Editing a nanobody against an HTH HARE-type domain

The target was an HTH HARE-type domain-containing protein from Mycoplasmatota, possibly one domain of the full protein: MTTKTMLDIAIATVSQDPSKEYSFYDIFDKVEEELKDSWVEKFVTPTTTYDKIRETKMGELHRLLTVDKRFEWVPAQNKWVARNI

The starting nanobody, numbered sequentially rather than by an antibody scheme, was: QVQLVESGGGLVQAGDSLRVSCAGSGFTSSIDSMGWFRQAPGKEREFVASIFLSSVTYYADSVRGRFTISRDNAESMMYLQMNSLKPEDTAVYYCAAVKNPAGRPDDEGNYAYWGQGTQVTVSS

In silico complex, binder last:
Amino acid sequence: MTTKTMLDIAIATVSQDPSKEYSFYDIFDKVEEELKDSWVEKFVTPTTTYDKIRETKMGELHRLLTVDKRFEWVPAQNKWVARNI
Amino acid sequence: QVQLVESGGGLVQAGDSLRVSCAGSGFTSSIDSMGWFRQAPGKEREFVASIFLSSVTYYADSVRGRFTISRDNAESMMYLQMNSLKPEDTAVYYCAAVKNPAGRPDDEGNYAYWGQGTQVTVSS
Repeated sequence: MTTKTMLDIAIATVSQDPSKEYSFYDIFDKVEEELKDSWVEKFVTPTTTYDKIRETKMGELHRLLTVDKRFEWVPAQNKWVARNI
Repeated sequence: QVQLVESGGGLVQAGDSLRVSCAGSGFTSSIDSMGWFRQAPGKEREFVASIFLSSVTYYADSVRGRFTISRDNAESMMYLQMNSLKPEDTAVYYCAAVKNPAGRPDDEGNYAYWGQGTQVTVSS
């Protein structure tokens, strides 16, 4: 049973190996793997497809990465890393 | 080879609206983020707006509520609708793009591809 948030999963993903850098899609794939069943249950309706929900969740992740100080963007590699605080 | 070409700039009066466009070509894969930056004479280039995927948008405070960024992925086009234009909006407007989600939307260093710019002039 998991009650992890998207932020929890994203932090865990970038923190698992401090020598590695992660693309946005590396992080999102882990978030989706853990939360997809919940998103389908909670948000998919006859008028709201999974594809629309997925795009919304990608946007939420993008915003989290750009505002949370525990993530650092590495422009030269087009990757995200954990920032030590 | 990736190319971005802006169009739609021109001379307008304060209070007018104008739409600038960015046509993209030469991409081998879809572009995840696109944005607009502008540079007024004698100033550093500054962030205006960006769009991630098709609908996640970011705006500079100076244009929020007046400018709307949008994107037509099927036609490889991005637009900036500029309403209630002010003389302070006078600048060369540049479109920019990156294939993967970059860093912060307002950081010039995160965009890999740039157009040559289109002049927008707002007279009082």

The target site combined helical residues F24, Y25, E55, M58, G59, H62, R63, T66 and P75 with strand residues W73, N78 and W80. All structures and binding effects here are computed estimates, and none was measured. The starting nanobody had no reliable placement on the target.

The first design combined the nanobody edits F52L in CDR2 and A102T in CDR3, where neither original residue had a dependable contact. It scored below the start, which was kept. The variant also lacked a reliable placement, so contacts could not explain the difference.

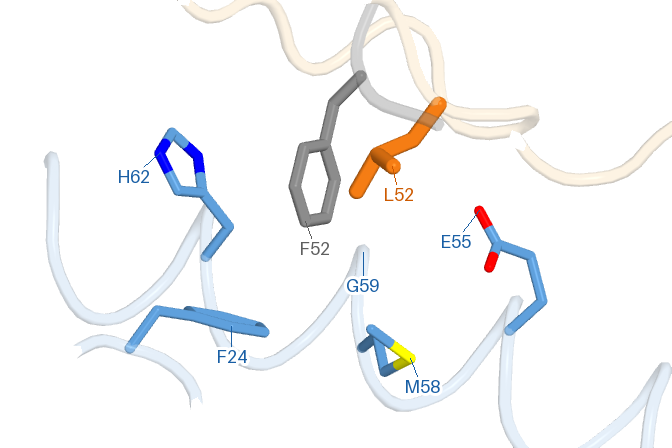
F52L near target F24, E55, M58, G59 and H62, with the old side chain gray, the new one orange and target residues blue. The close-ups each come from a single predicted structure, whose polar contacts are dashed; the text follows the consensus of the predictions, so the two can differ.

Next came D32I in CDR1 and N100D in CDR3, again at positions without known partners. The pair was predicted to improve binding greatly and became the best design so far. The nanobody now docked, with I32 against target Y25 and D100 grazing the same ring. Isoleucine plausibly suited an aromatic surface better than aspartate did, although neither edit was tried alone.

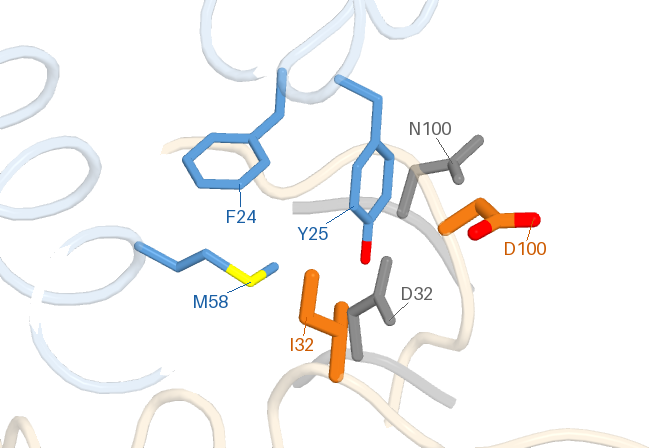
D32I and N100D with target F24, Y25 and M58.

L53E and D107G altered a CDR2 leucine resting on target E55 and M58 and a CDR3 aspartate lying against target W73. This design scored far below the best design so far and lost its defined pose. Glutamate may have been repelled by E55, while glycine left no side chain to meet W73.

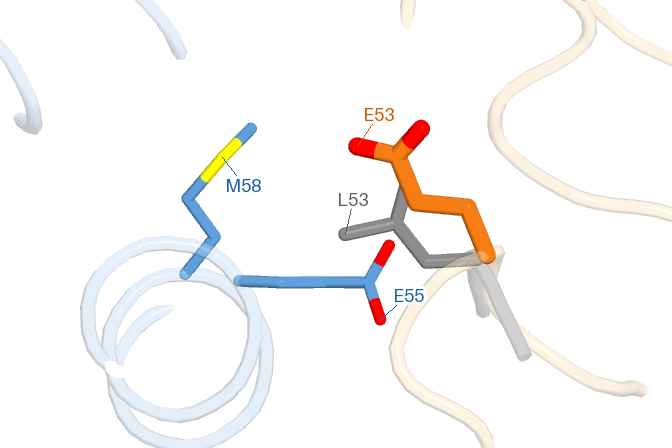
L53E overlaid on the earlier pose, with target E55 and M58.

K99R, P101I and A112D all fell in CDR3. Of the old residues, only P101 touched the target steadily, at W73 and N78. The edits were predicted to be advantageous and were carried forward. I101 kept both partners, while R99 and D112 made no lasting contact. Isoleucine may have fitted the tryptophan better, but the contacts did not single out a cause.

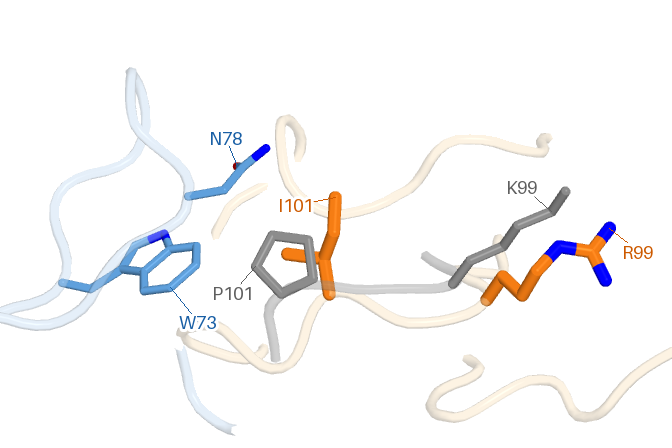
P101I and K99R with target W73 and N78.

Another design joined L53A, Y58I and R104G. L53 lay against target E55. Y58, in CDR2, packed against target H62, R63 and T66 and hydrogen-bonded to H62 and the R63 backbone. R104, in CDR3, bonded to the T66 backbone and leaned on W73 and W80. The combination was predicted to be severely damaging. No reliable pose remained, probably because three contacting side chains shrank at once, taking their hydrogen-bonding groups with them.

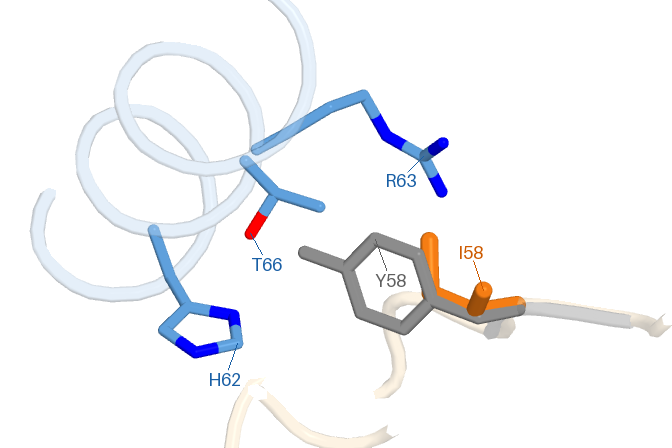
Y58I overlaid on the earlier pose, with target H62, R63 and T66.

V56I, G103V and N110G followed. V56 covered target G59 and R63, the G103 backbone bonded to target H62, and N110 both packed against and bonded to target W73. The design scored far below the best design so far. I56 and V103 preserved the old contacts, but G110 made none. Elsewhere, F52 lost target F24, M58 and G59, while I101 picked up F24 and M58, and D100 bonded to Y25. The added bulk may have shifted the loops, and the new contacts apparently did not repay the losses.

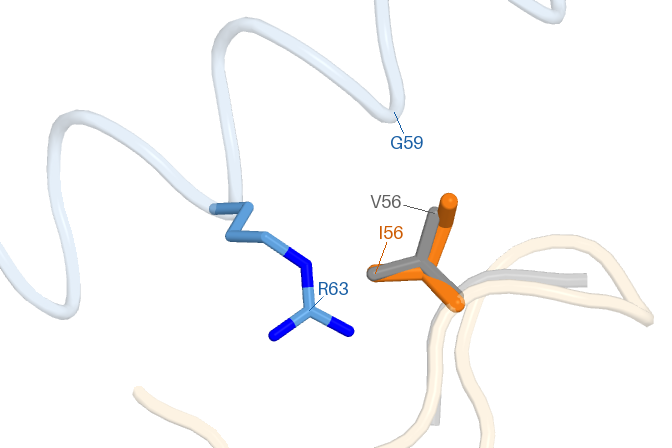
V56I with target G59 and R63.

Y58D, R104H and P105A changed the three nanobody residues that met target T66, with Y58 also holding H62 and R63, and R104 touching W73 and W80. They were predicted to impair binding sharply, and the pose became uncertain. Aspartate and histidine can form hydrogen bonds, but perhaps lacked the reach of tyrosine and arginine.

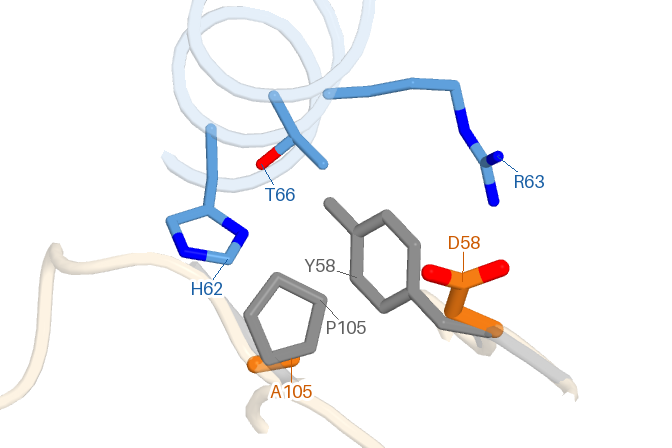
Y58D and P105A overlaid on the earlier pose, with target H62, R63 and T66.

I32Q and Y58N replaced a light contact with target Y25 and M58 along with the tyrosine's network around target H62. This design also scored far below the best design so far, with no dependable placement. Isoleucine, aspartate and asparagine at position 58 had now all accompanied large losses, suggesting a need for the ring and its hydroxyl, though other edits were always present.

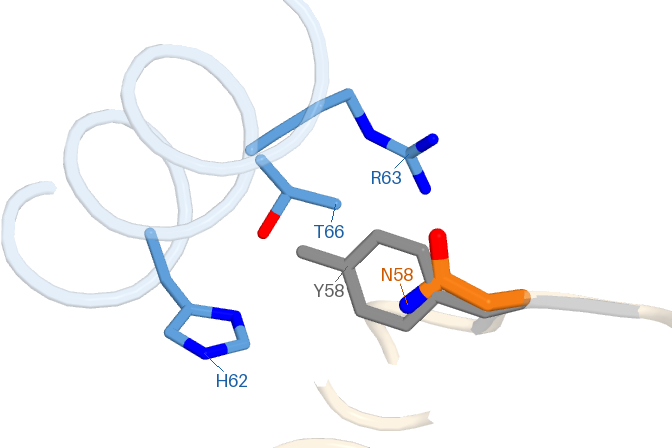
Y58N overlaid on the earlier pose, with target H62, R63 and T66.

F52V and D107S came next. F52 spanned target F24, M58, G59 and H62, while D107 bonded to W73 and touched P75. The pair was predicted to be highly damaging. V52 reached only H62, and S107 touched W73 without the hydrogen bond. I101 moved from target W73 and N78 to F24 and Y25, D100 bonded to N78, and Y58 lost T66. The smaller side chains seemed unable to hold the original arrangement.

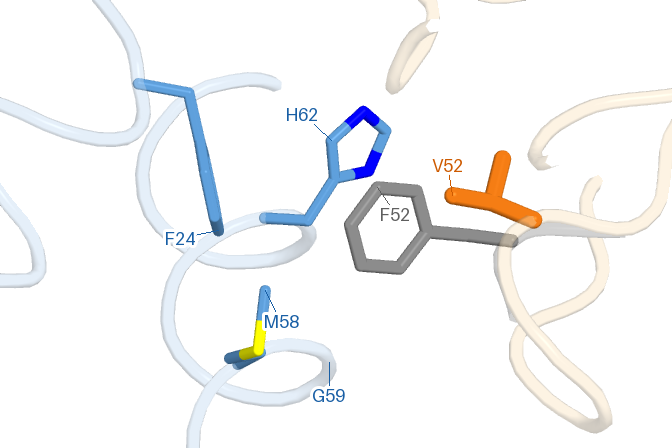
F52V with target F24, M58, G59 and H62.

T57F changed a CDR2 residue whose backbone bonded to target R63, and V98A changed a CDR3 residue with no stable target contact. The design scored above the best design so far and replaced it. F57 merely brushed R63, and A98 stayed clear of the target. The contacts did not explain the gain, which might have come from loop shape.

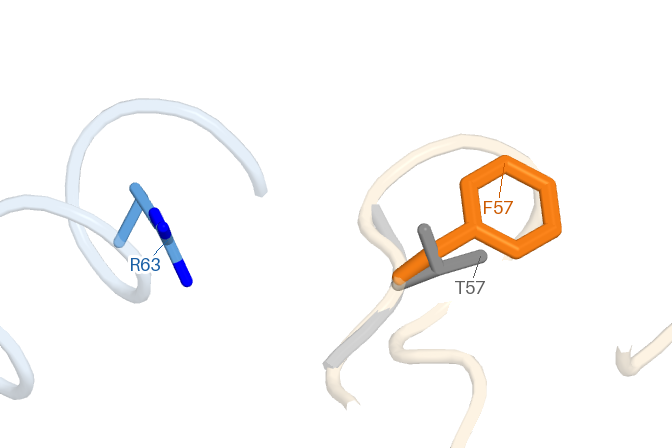
T57F with target R63.

A102P and G103S altered adjacent CDR3 residues. A102 packed against target F24, and backbone hydrogen bonds linked A102 to target W80 and G103 to target H62. The edits were predicted to impair binding heavily, leaving no trustworthy pose. Proline restricts the backbone and lacks an amide hydrogen, while serine adds bulk, so either could have disturbed this close approach.

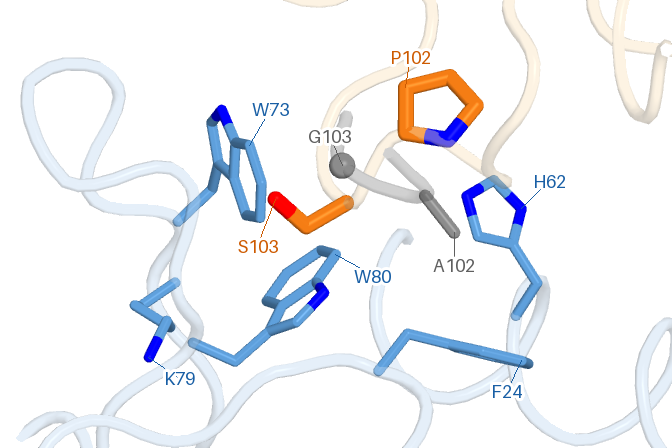
G103S and A102P overlaid on the earlier pose, with target F24, H62, W73, K79 and W80.

V56G, F57M and G103S involved the residues covering target G59 and R63, brushing R63 and bonding to H62, respectively. The result scored far below the best design so far and could not be placed reliably. Removing the valine probably left a gap over G59, although the serine was also a suspect.

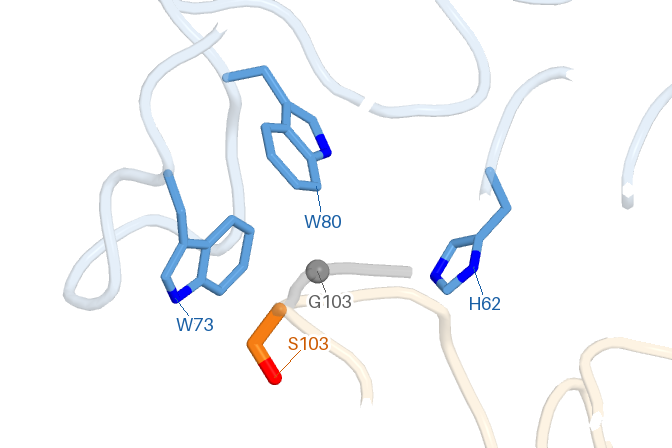
G103S with target H62, W73 and W80.

F52L, A102L and G103V surrounded one patch, where F52 met target F24, G59 and H62, A102 met F24 and W80, and G103 bonded to H62. Together they were predicted to be very damaging, and the defined pose disappeared. Losing an aromatic ring while enlarging two small residues may have spoiled the fit.

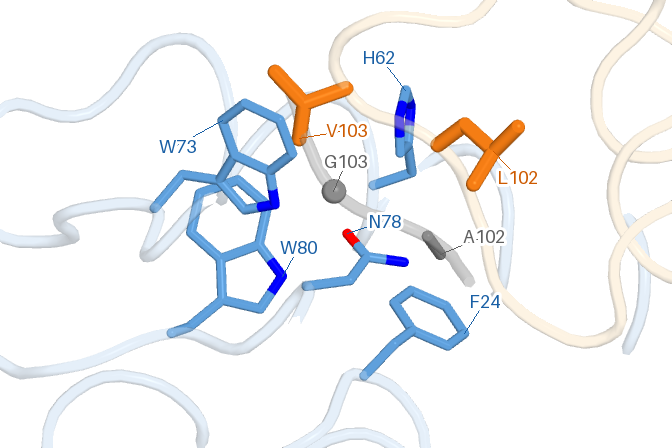
G103V and A102L with target F24, H62, W73, N78 and W80.

V56H and G103I put larger side chains at the contact with target G59 and R63 and at the backbone link to H62. This design scored far below the best design so far and had no settled pose. Crowding was a plausible cause at either position.

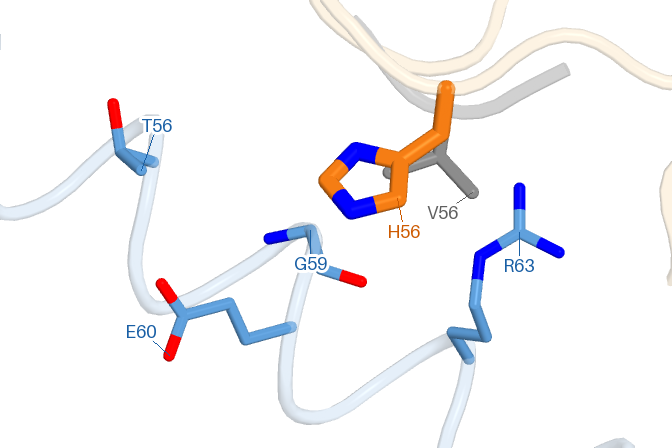
V56H with target T56, G59, E60 and R63.

G103T and D107A changed the glycine bonded to target H62 and the aspartate that bonded to W73 and lay against W73 and P75. Binding was predicted to be greatly impaired, again without a reliable pose. Alanine could not supply the side-chain hydrogen bond, and threonine may have strained a backbone shape that suited glycine.

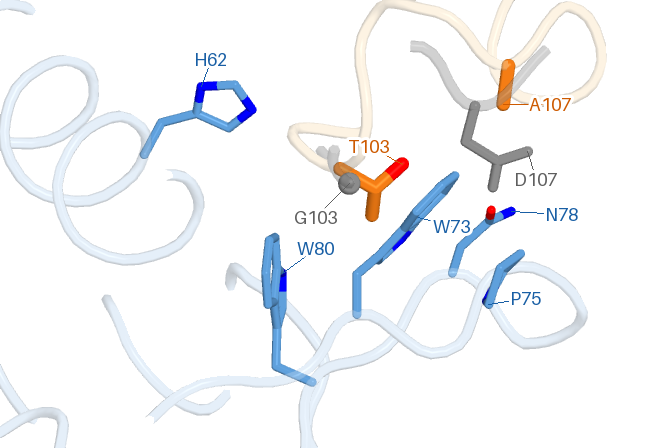
G103T and D107A with target H62, W73, P75, N78 and W80.

F57L and D100T replaced residues that only grazed target R63 and Y25, respectively. The design scored far below the best design so far. L57 restored the backbone bond to R63, while T100 lost steady contact. These small changes did not account for so large a drop.

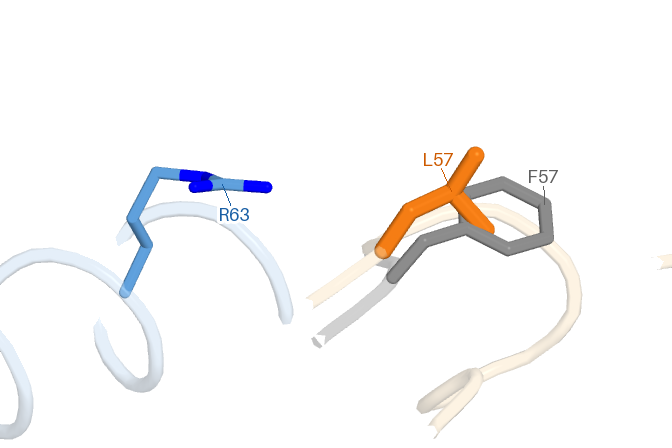
F57L with target R63.

The best design overall carried D32I, T57F, V98A, K99R, N100D, P101I and A112D. It scored far above the start and had a confidently predicted interface. Its sequence was: QVQLVESGGGLVQAGDSLRVSCAGSGFTSSIISMGWFRQAPGKEREFVASIFLSSVFYYADSVRGRFTISRDNAESMMYLQMNSLKPEDTAVYYCAAARDIAGRPDDEGNYDYWGQGTQVTVSS

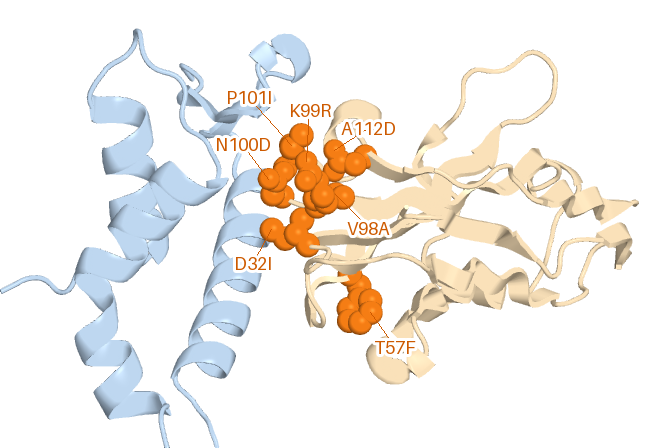
The final complex, with the target pale blue, the nanobody pale orange and side chains that differ from the start as orange spheres.

The predictions favored a binder that gripped the target's helical surface with CDR2 and reached its tryptophans with CDR3, although grouped edits left each individual preference an inference. In CDR2, they favored aromatic F52 against target F24, G59 and H62, nonpolar L53 against E55 and M58, compact V56 over G59 and R63, and Y58 for packing and hydrogen bonding around H62 and R63.

In CDR3, they favored nonpolar I101 against target W73 and N78, small A102 and G103 for backbone bonds to W80 and H62, long R104 between the T66 backbone and the tryptophans, P105 against T66, and D107 bonded to W73. I32, F57 and D100 were worth retaining despite their light contacts. The predictions argued against shrinking the main contact residues, placing an acid beside target E55, or adding bulk at nanobody positions 56, 102 and 103.